# Mutating a minibinder against a nucleotidyltransferase domain

The starting design is a 93-residue minibinder that lays its strands against a polymerase beta nucleotidyltransferase domain-containing protein from Planctomycetota. All structures and binding outcomes here are computed predictions, not measurements.

Target sequence: MNVVEQVREQITQLCEKYGVKELYLFGSALREDFGPQSDVDMAVVFSRAGIAGSFDQYFDFKMELEQLLGRPVDLVCIGGIRNRVFRQELDQTKRLIYAA

Starting binder sequence: MNLHIAATKYSNGTFDVNGVKLREDGEPVPDVNLKEYGLTVEDVQRFELSDETVDRVIAIVKKYVEEFPELVKTTPKEDGRTSIELSLKVLEQ

Predicted starting complex, target first:
Amino acid sequence: MNVVEQVREQITQLCEKYGVKELYLFGSALREDFGPQSDVDMAVVFSRAGIAGSFDQYFDFKMELEQLLGRPVDLVCIGGIRNRVFRQELDQTKRLIYAA
Amino acid sequence: MNLHIAATKYSNGTFDVNGVKLREDGEPVPDVNLKEYGLTVEDVQRFELSDETVDRVIAIVKKYVEEFPELVKTTPKEDGRTSIELSLKVLEQ
């Protein structure tokens, strides 16, 4: 069972709290060899409405995700990705877990 | 006041910025003079950083990764990315 699915409703509450527009899993979180010590790779799009400092909320959101999931989270901001190869691979492989 | 930076280094040597935050307190850290990078405190506190500001933040990250790797938290990923976190004390001018 995917650790993210175990706490899906709590993730939704965090996304609402931090003004997240979209949240995705990618990378190690989608692999069959994902284990208890694996980082959870996530990609986020923040909504601009009503939220001060989108880059500011990154650290607090990441910290609360880590507390909820009980493991490190590697969180990337999709809007800040300039690496075209990575962005293309991310877009082809990511799995949506929250949309506002 | 401390500048916290989260970035990704890719295998081709380029960087992306995921987060930038100013906090009033924190651990003792090396100093950064934002003026040396063409930055003001206001530039890094904007809701959305300009491309120019992002480029200058990348210059800070590159310097510390290359010259002071012991002050930078790095986590290599299996896909060839490296996750980078860095905290610097901003010199008040």

Target residues are always labelled as such; all others belong to the binder. On the first strand, His4 and Ala6 rest on the aromatic patch of target Tyr58 and Phe59. On the second, Asp16 and Asn18 hydrogen-bond to the target backbone. Lys77 and Arg81, on the third and fourth, reach an acidic cluster of target Asp39, Asp41 and Asp74.

Each step mutates the parent sequence, meaning the best design so far, and is judged against it.

## Step 1: alanine 6 to aspartate, tyrosine 10 to phenylalanine, isoleucine 58 to tryptophan

Ala6 lies against target Tyr58 and Phe59, and Tyr10 against target Asn83 and Phe86. Ile58, in the second helix, grazes target Arg82. With these mutations, predicted binding worsens sharply.

Asp6 gains bonds to target Tyr58 and Lys62, Phe10 keeps its neighbours, and Trp58 has no lasting contact. Elsewhere new contacts form, but Asp16 and Asn18 lose part of their hold. Burying a charge against aromatic rings may be costly, though no mutation is isolated.

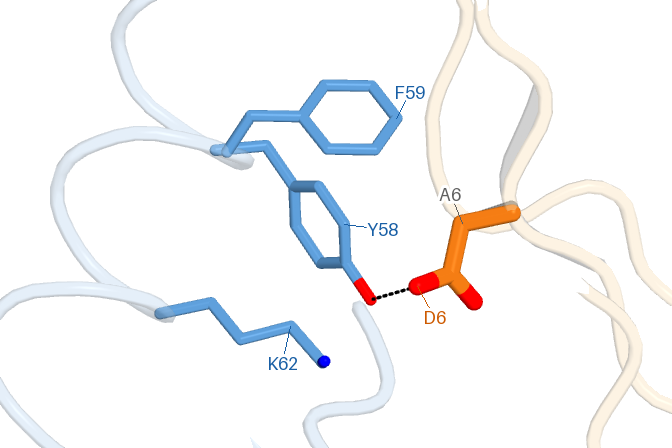
Alanine 6 to aspartate, old side chain gray and new orange, with target Tyr58, Phe59 and Lys62 in blue. Only one of the repeated predictions is pictured each time, with dashes for its possible hydrogen bonds; the text counts only contacts that most of the models share.

## Step 2: aspartate 16 to glutamate, aspartate 79 to threonine

Asp16 hydrogen-bonds to the backbone of target Arg82 and Asn83, while loop residue Asp79 skims target Phe86. The computed verdict is detrimental.

Glu16 retains only packing against target Ile81, Thr79 makes no steady contact, and Lys77 loses its salt bridges to target Asp41 and Asp74. Glutamate's extra methylene may carry it past the backbone groups.

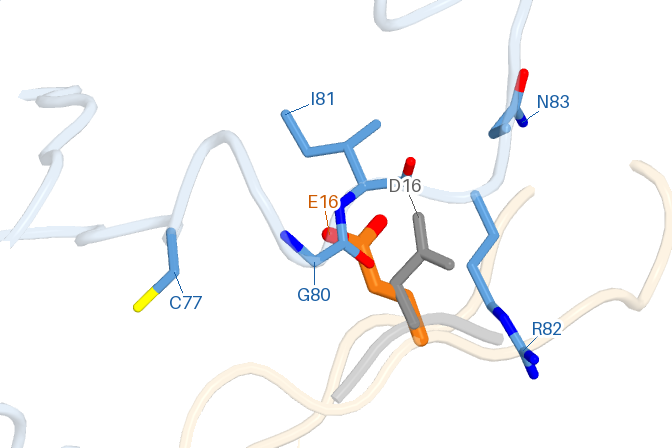
Aspartate 16 to glutamate, with target Ile81, Arg82 and Asn83.

## Step 3: phenylalanine 47 to tyrosine

Phe47, in a loop, leans on target Arg48 and Ile51. For predicted binding, the mutation is neutral, and it is not kept.

Tyr47 hydrogen-bonds to target Gln57 and the backbone of target Ser47. New hydrogen bonds may only repay the cost of displacing water.

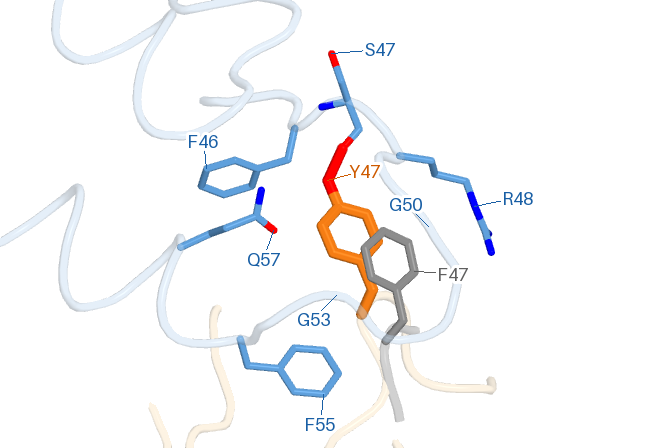
Phenylalanine 47 to tyrosine, with target Ser47, Arg48 and Gln57.

## Step 4: histidine 4 to leucine, glycine 19 to aspartate, arginine 81 to valine

His4 touches target Phe59, and Gly19 borders the same patch. Arg81 pairs with target Asp41 and Asp74 while lying against target Phe26 and Phe86. The modelled effect on binding is a large reduction.

No reliable pose emerges. Valine lacks arginine's charge and reach, a plausible cause, but the other mutations may contribute.

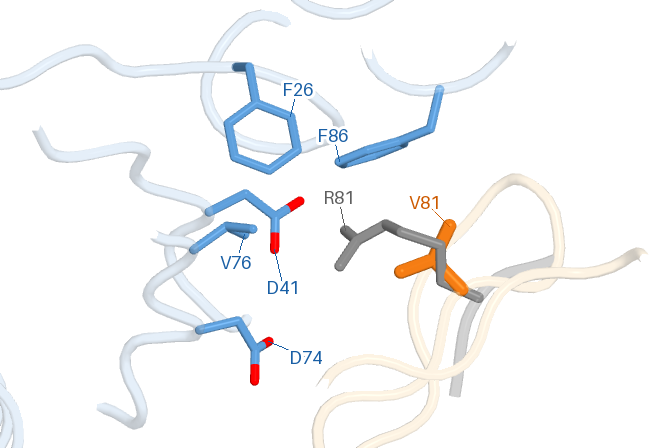
Arginine 81 to valine, with target Phe26, Asp41, Asp74 and Phe86.

## Step 5: lysine 77 to isoleucine, arginine 81 to glutamate

Lys77 and Arg81 both form salt bridges with the target's acidic cluster. Replacing them is predicted to hurt binding.

Those bridges vanish and the binder shifts. Ile77 meets target Phe26, Asp41 and Asp74, while Glu81 sits near the like charge of target Glu89. Packing apparently cannot replace complementary charge here.

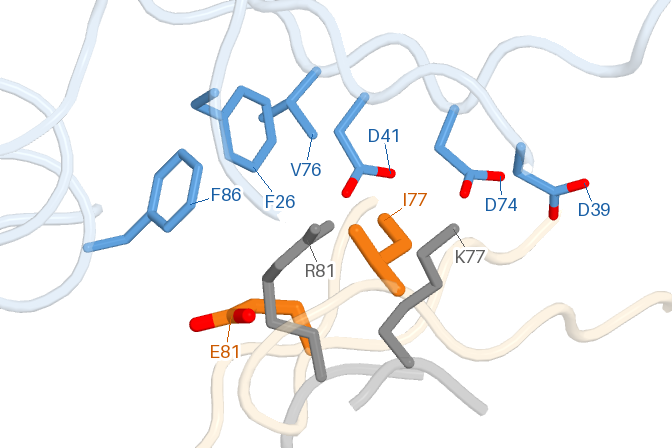
Lysine 77 to isoleucine and arginine 81 to glutamate, with target Asp39, Asp41 and Asp74.

## Step 6: glutamate 78 to aspartate

Glu78 reaches from a loop to pair with target Arg31. With the shorter acid, predicted binding holds, and the parent sequence stays.

Asp78 has no steady partner, suggesting that this salt bridge contributes little.

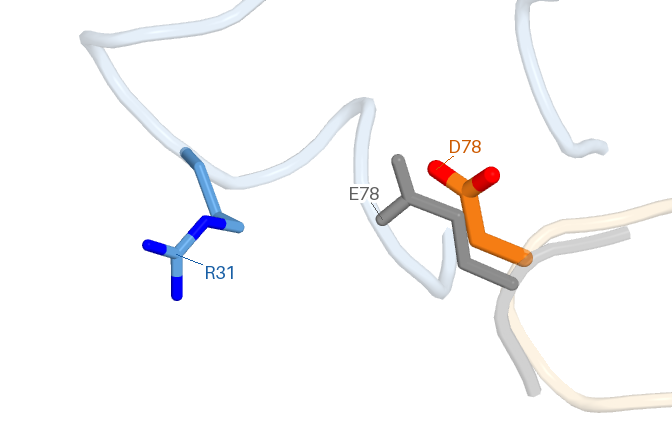
Glutamate 78 to aspartate, with target Arg31.

## Step 7: histidine 4 to lysine, leucine 49 to isoleucine

His4 rests on target Phe59, and loop residue Leu49 brushes target Phe55. The mutations are computed to be inconsequential and are dropped.

Lys4 still meets target Phe59, probably through its hydrocarbon stem. Ile49 makes fuller contact with target Phe55, without evident benefit.

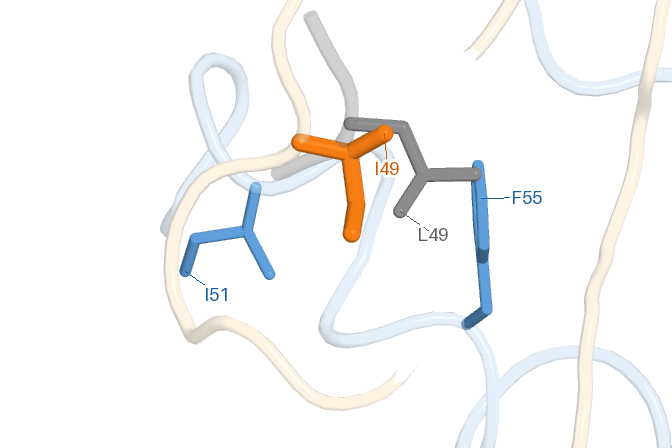
Leucine 49 to isoleucine, with target Phe55.

## Step 8: isoleucine 5 to glutamine, tyrosine 10 to phenylalanine

Ile5 only grazes target Phe59, while Tyr10 sits against target Asn83 and Phe86. For predicted binding, the pair is strongly detrimental.

The binder cannot be placed with confidence. A polar Gln5 might unsettle the first strand, but Phe10 also features in the setback of step 1, so the lost hydroxyl may matter.

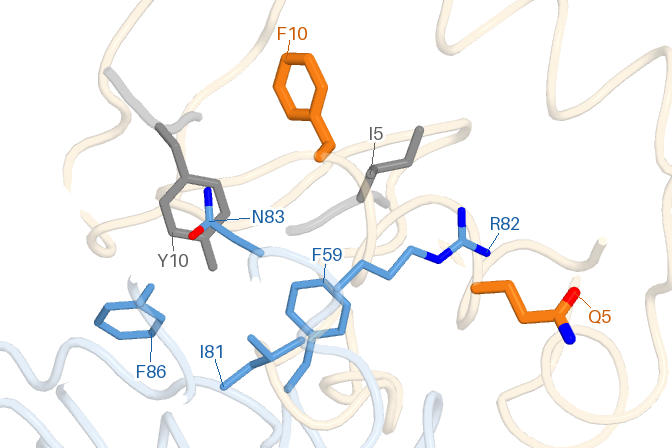
Tyrosine 10 to phenylalanine and isoleucine 5 to glutamine, overlaid on the parent's pose, with target Phe59, Asn83 and Phe86.

## Step 9: leucine 49 to lysine

Leu49 lies just within reach of target Phe55. The expected effect on binding is neutral, leaving the parent sequence unchanged.

Lys49 lies against that ring, and Asp16 gains a salt bridge to target Arg82. Position 49 seems permissive.

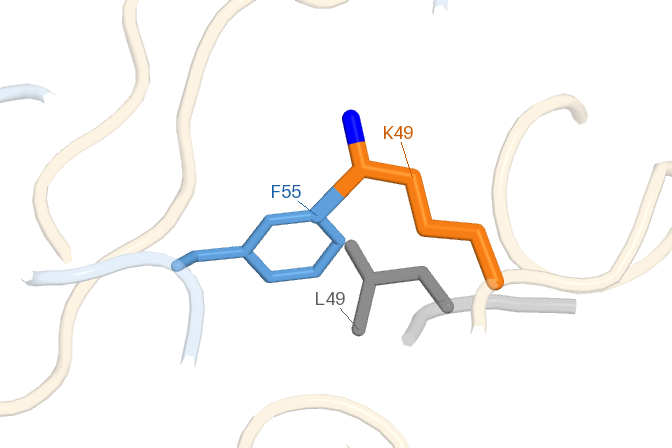
Leucine 49 to lysine, with target Phe55.

## Step 10: isoleucine 5 to leucine

Ile5, on the first strand, makes glancing contact with target Phe59. The mutation is predicted to help binding, and Leu5 enters the parent sequence.

Leu5 touches that ring just as lightly, so the contacts do not explain the gain. Better packing within the binder is one possibility.

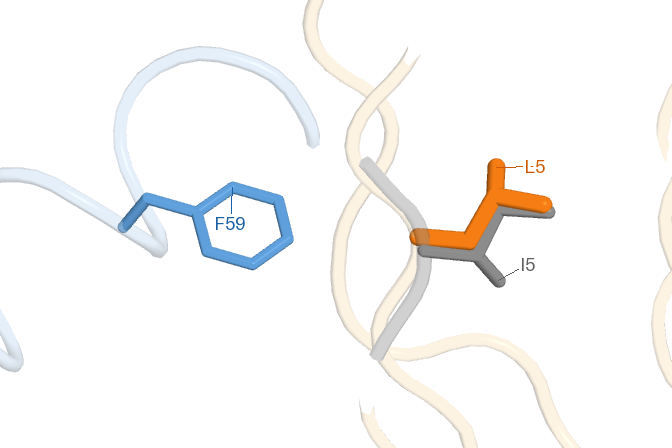
Isoleucine 5 to leucine, with target Phe59.

## Step 11: aspartate 16 to tyrosine, asparagine 18 to serine

Asp16 bonds to the backbone of target Arg82 and Asn83, and Asn18 to that of target Cys77. With both replaced, modelled binding worsens greatly.

No trustworthy pose results. Backbone hydrogen bonds demand precise geometry, and tyrosine may be too bulky or serine too short.

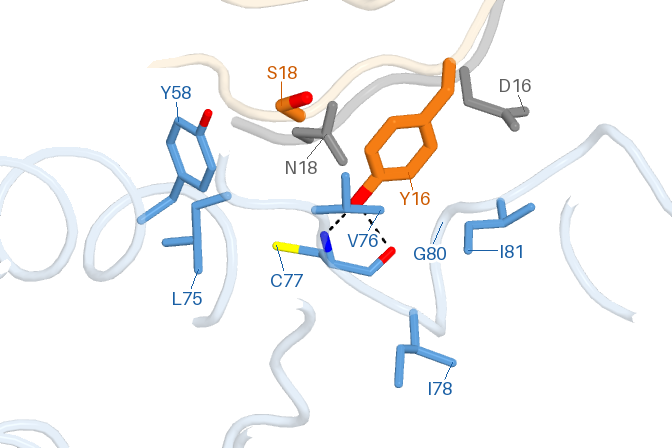
Aspartate 16 to tyrosine and asparagine 18 to serine, with target Tyr58, Cys77 and Ile81.

## Step 12: aspartate 16 to histidine, asparagine 18 to tryptophan, valine 54 to tyrosine

Asp16 and Asn18 hold the target backbone, while Val54, in the second helix, meets target Arg82. The computed verdict is heavily detrimental.

His16 bonds to the backbone of target Gly80 instead, Trp18 packs broadly but loses the bond to target Cys77, and Tyr54 stays on target Arg82. Added surface seems a poor substitute for the original hydrogen bonds.

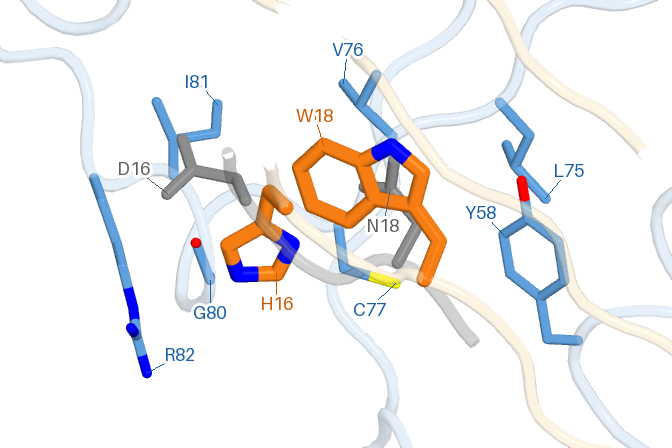
Asparagine 18 to tryptophan and aspartate 16 to histidine, with target Tyr58, Cys77 and Gly80.

## Step 13: alanine 6 to lysine, phenylalanine 47 to tyrosine, arginine 81 to glutamate

Ala6 faces the target's aromatic patch and Arg81 its acidic cluster. Phe47 touches target Arg48, Ile51 and Gly53. For predicted binding, this combination is severely detrimental.

The pose is uncertain. Since Tyr47 alone is neutral in step 3, crowding by Lys6 or repulsion of Glu81 is the likelier cause.

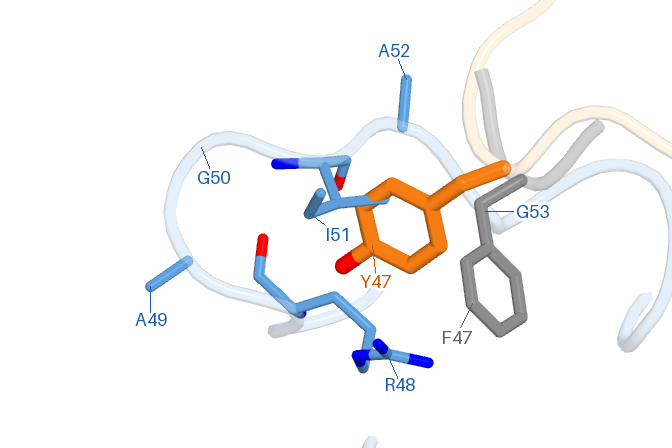
Phenylalanine 47 to tyrosine, overlaid on the parent's pose, with target Arg48, Ile51 and Gly53.

## Step 14: alanine 6 to phenylalanine, glycine 19 to valine, isoleucine 58 to glutamine

Ala6 sits against target Tyr58 and Phe59, Gly19 skims them, and Ile58 brushes target Arg82. The effect on modelled binding is a steep reduction.

No dependable arrangement is found. Larger side chains at 6 and 19 may hold the strands off the rings, although Gln58 could also disturb its helix.

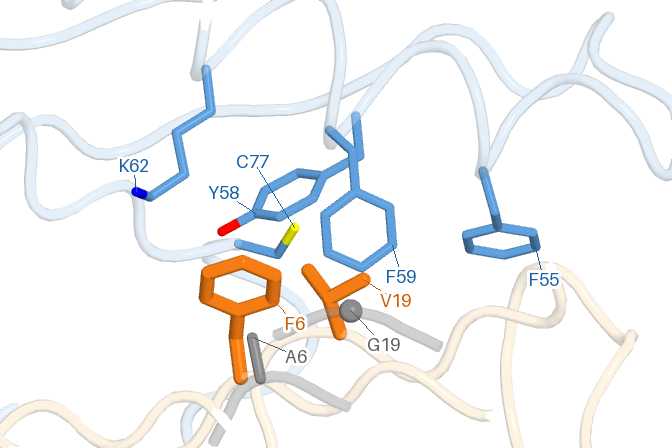
Alanine 6 to phenylalanine and glycine 19 to valine, with target Phe55, Tyr58 and Phe59.

## Step 15: leucine 49 to isoleucine, glutamate 85 to leucine

Leu49 now rests on target Phe55, and Glu85, on the fourth strand, pairs with target Lys62. The mutations neither help nor hurt predicted binding and are not kept.

Ile49 loses steady contact, and Leu85 merely grazes target Phe59 and Lys62. This salt bridge also looks dispensable.

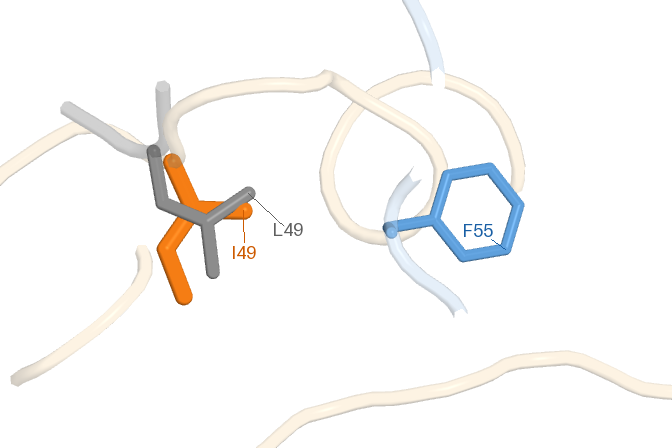
Leucine 49 to isoleucine, with target Phe55.

## Step 16: proline 30 to alanine, glutamate 48 to isoleucine

Neither loop residue steadily touches the target in the parent, although Glu48 pairs with target Arg48 in the starting design. Predicted binding improves, and both mutations join the parent sequence.

Ile48 settles against target Gly50, Ala30 has no lasting contact, and Val54 loosens from target Arg82. The new nonpolar contact may help, but so might a changed backbone at position 30.

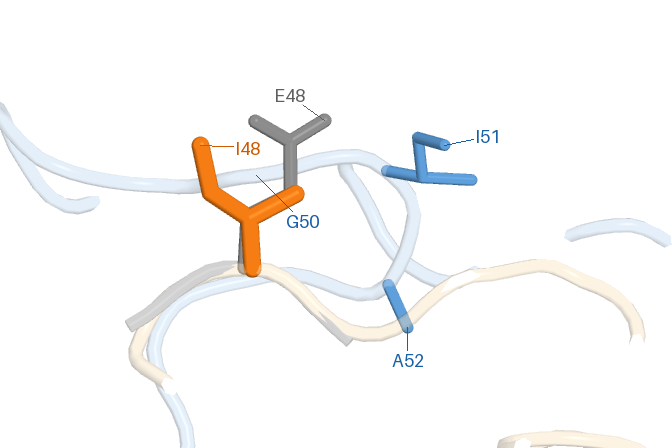
Glutamate 48 to isoleucine, with target Gly50, Ile51 and Ala52.

## Step 17: histidine 4 to tryptophan, leucine 5 to tryptophan, arginine 81 to asparagine

His4 and, more lightly, Leu5 touch target Phe59, while Arg81 bridges target Asp41 and Asp74. The computed verdict is strongly detrimental.

There is no convincing pose to inspect. Asparagine cannot form arginine's salt bridges, and the tryptophans may overcrowd the first strand.

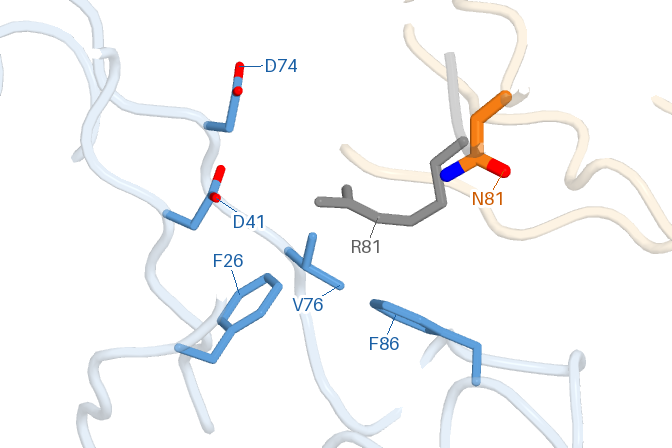
Arginine 81 to asparagine, with target Phe26, Asp41, Asp74 and Phe86.

## Step 18: phenylalanine 15 to tyrosine, phenylalanine 47 to tyrosine, valine 54 to isoleucine

Phe15, on the second strand, and Val54 lightly touch target Arg82, while Phe47 now skims the loop around target Gly50. For predicted binding, the combination is beneficial, and it is kept.

Tyr47 rests on target Arg48 and Ile54 on target Arg82. Tyr15 has no steady contact, and Lys21 loses its salt bridge to target Asp60. Slightly larger side chains may tighten the fit, but none earns individual credit.

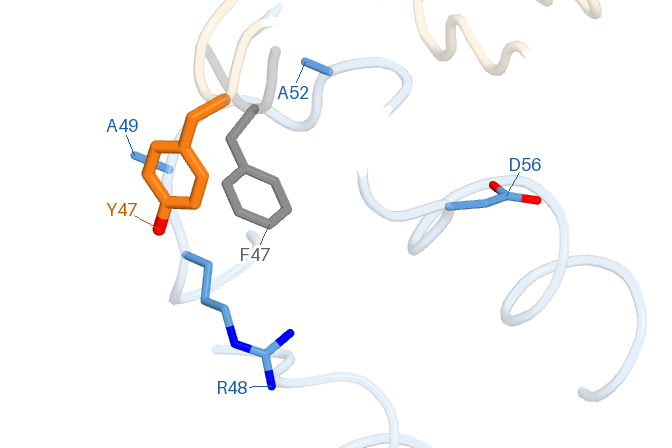
Phenylalanine 47 to tyrosine, with target Arg48, Ala49, Ala52 and Asp56.

## The final design

The best design comes from step 18 and carries Leu5, Tyr15, Ala30, Tyr47, Ile48 and Ile54. It is predicted to bind far better than the start, with a confidently modelled interface.

Final binder sequence: MNLHLAATKYSNGTYDVNGVKLREDGEPVADVNLKEYGLTVEDVQRYILSDETIDRVIAIVKKYVEEFPELVKTTPKEDGRTSIELSLKVLEQ

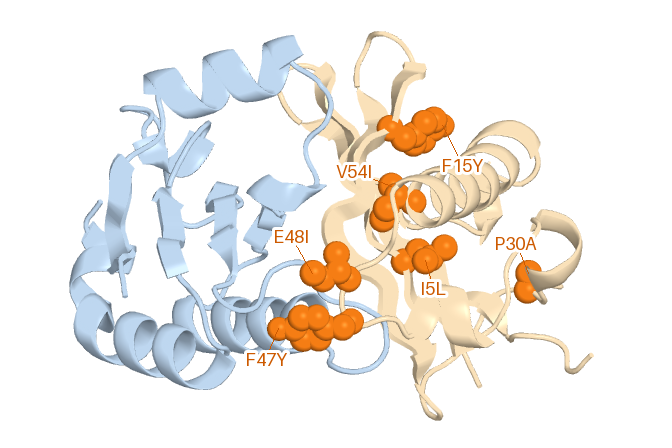
The final complex, target pale blue and binder pale orange, with side chains that differ from the start as orange spheres.

## What this target wants

The predictions favor long, positive side chains at 77 and 81 facing the target's acidic cluster, and short, polar Asp16 and Asn18 bonding to its backbone. They also favor keeping small residues at 6 and 19 against the aromatic patch, and Tyr10 beside target Phe86. These preferences are inferred from combined mutations. Every variant that removes those positive charges, replaces the backbone-binding residues or enlarges the small ones fares worse, so such changes are best avoided.

Position 49 and the salt bridges from Glu78 and Glu85 appear forgiving. Predicted gains come from around the central contacts: leucine at 5 and, as parts of combinations, isoleucine at 48 and 54 and tyrosine at 47, packing against the target's loops.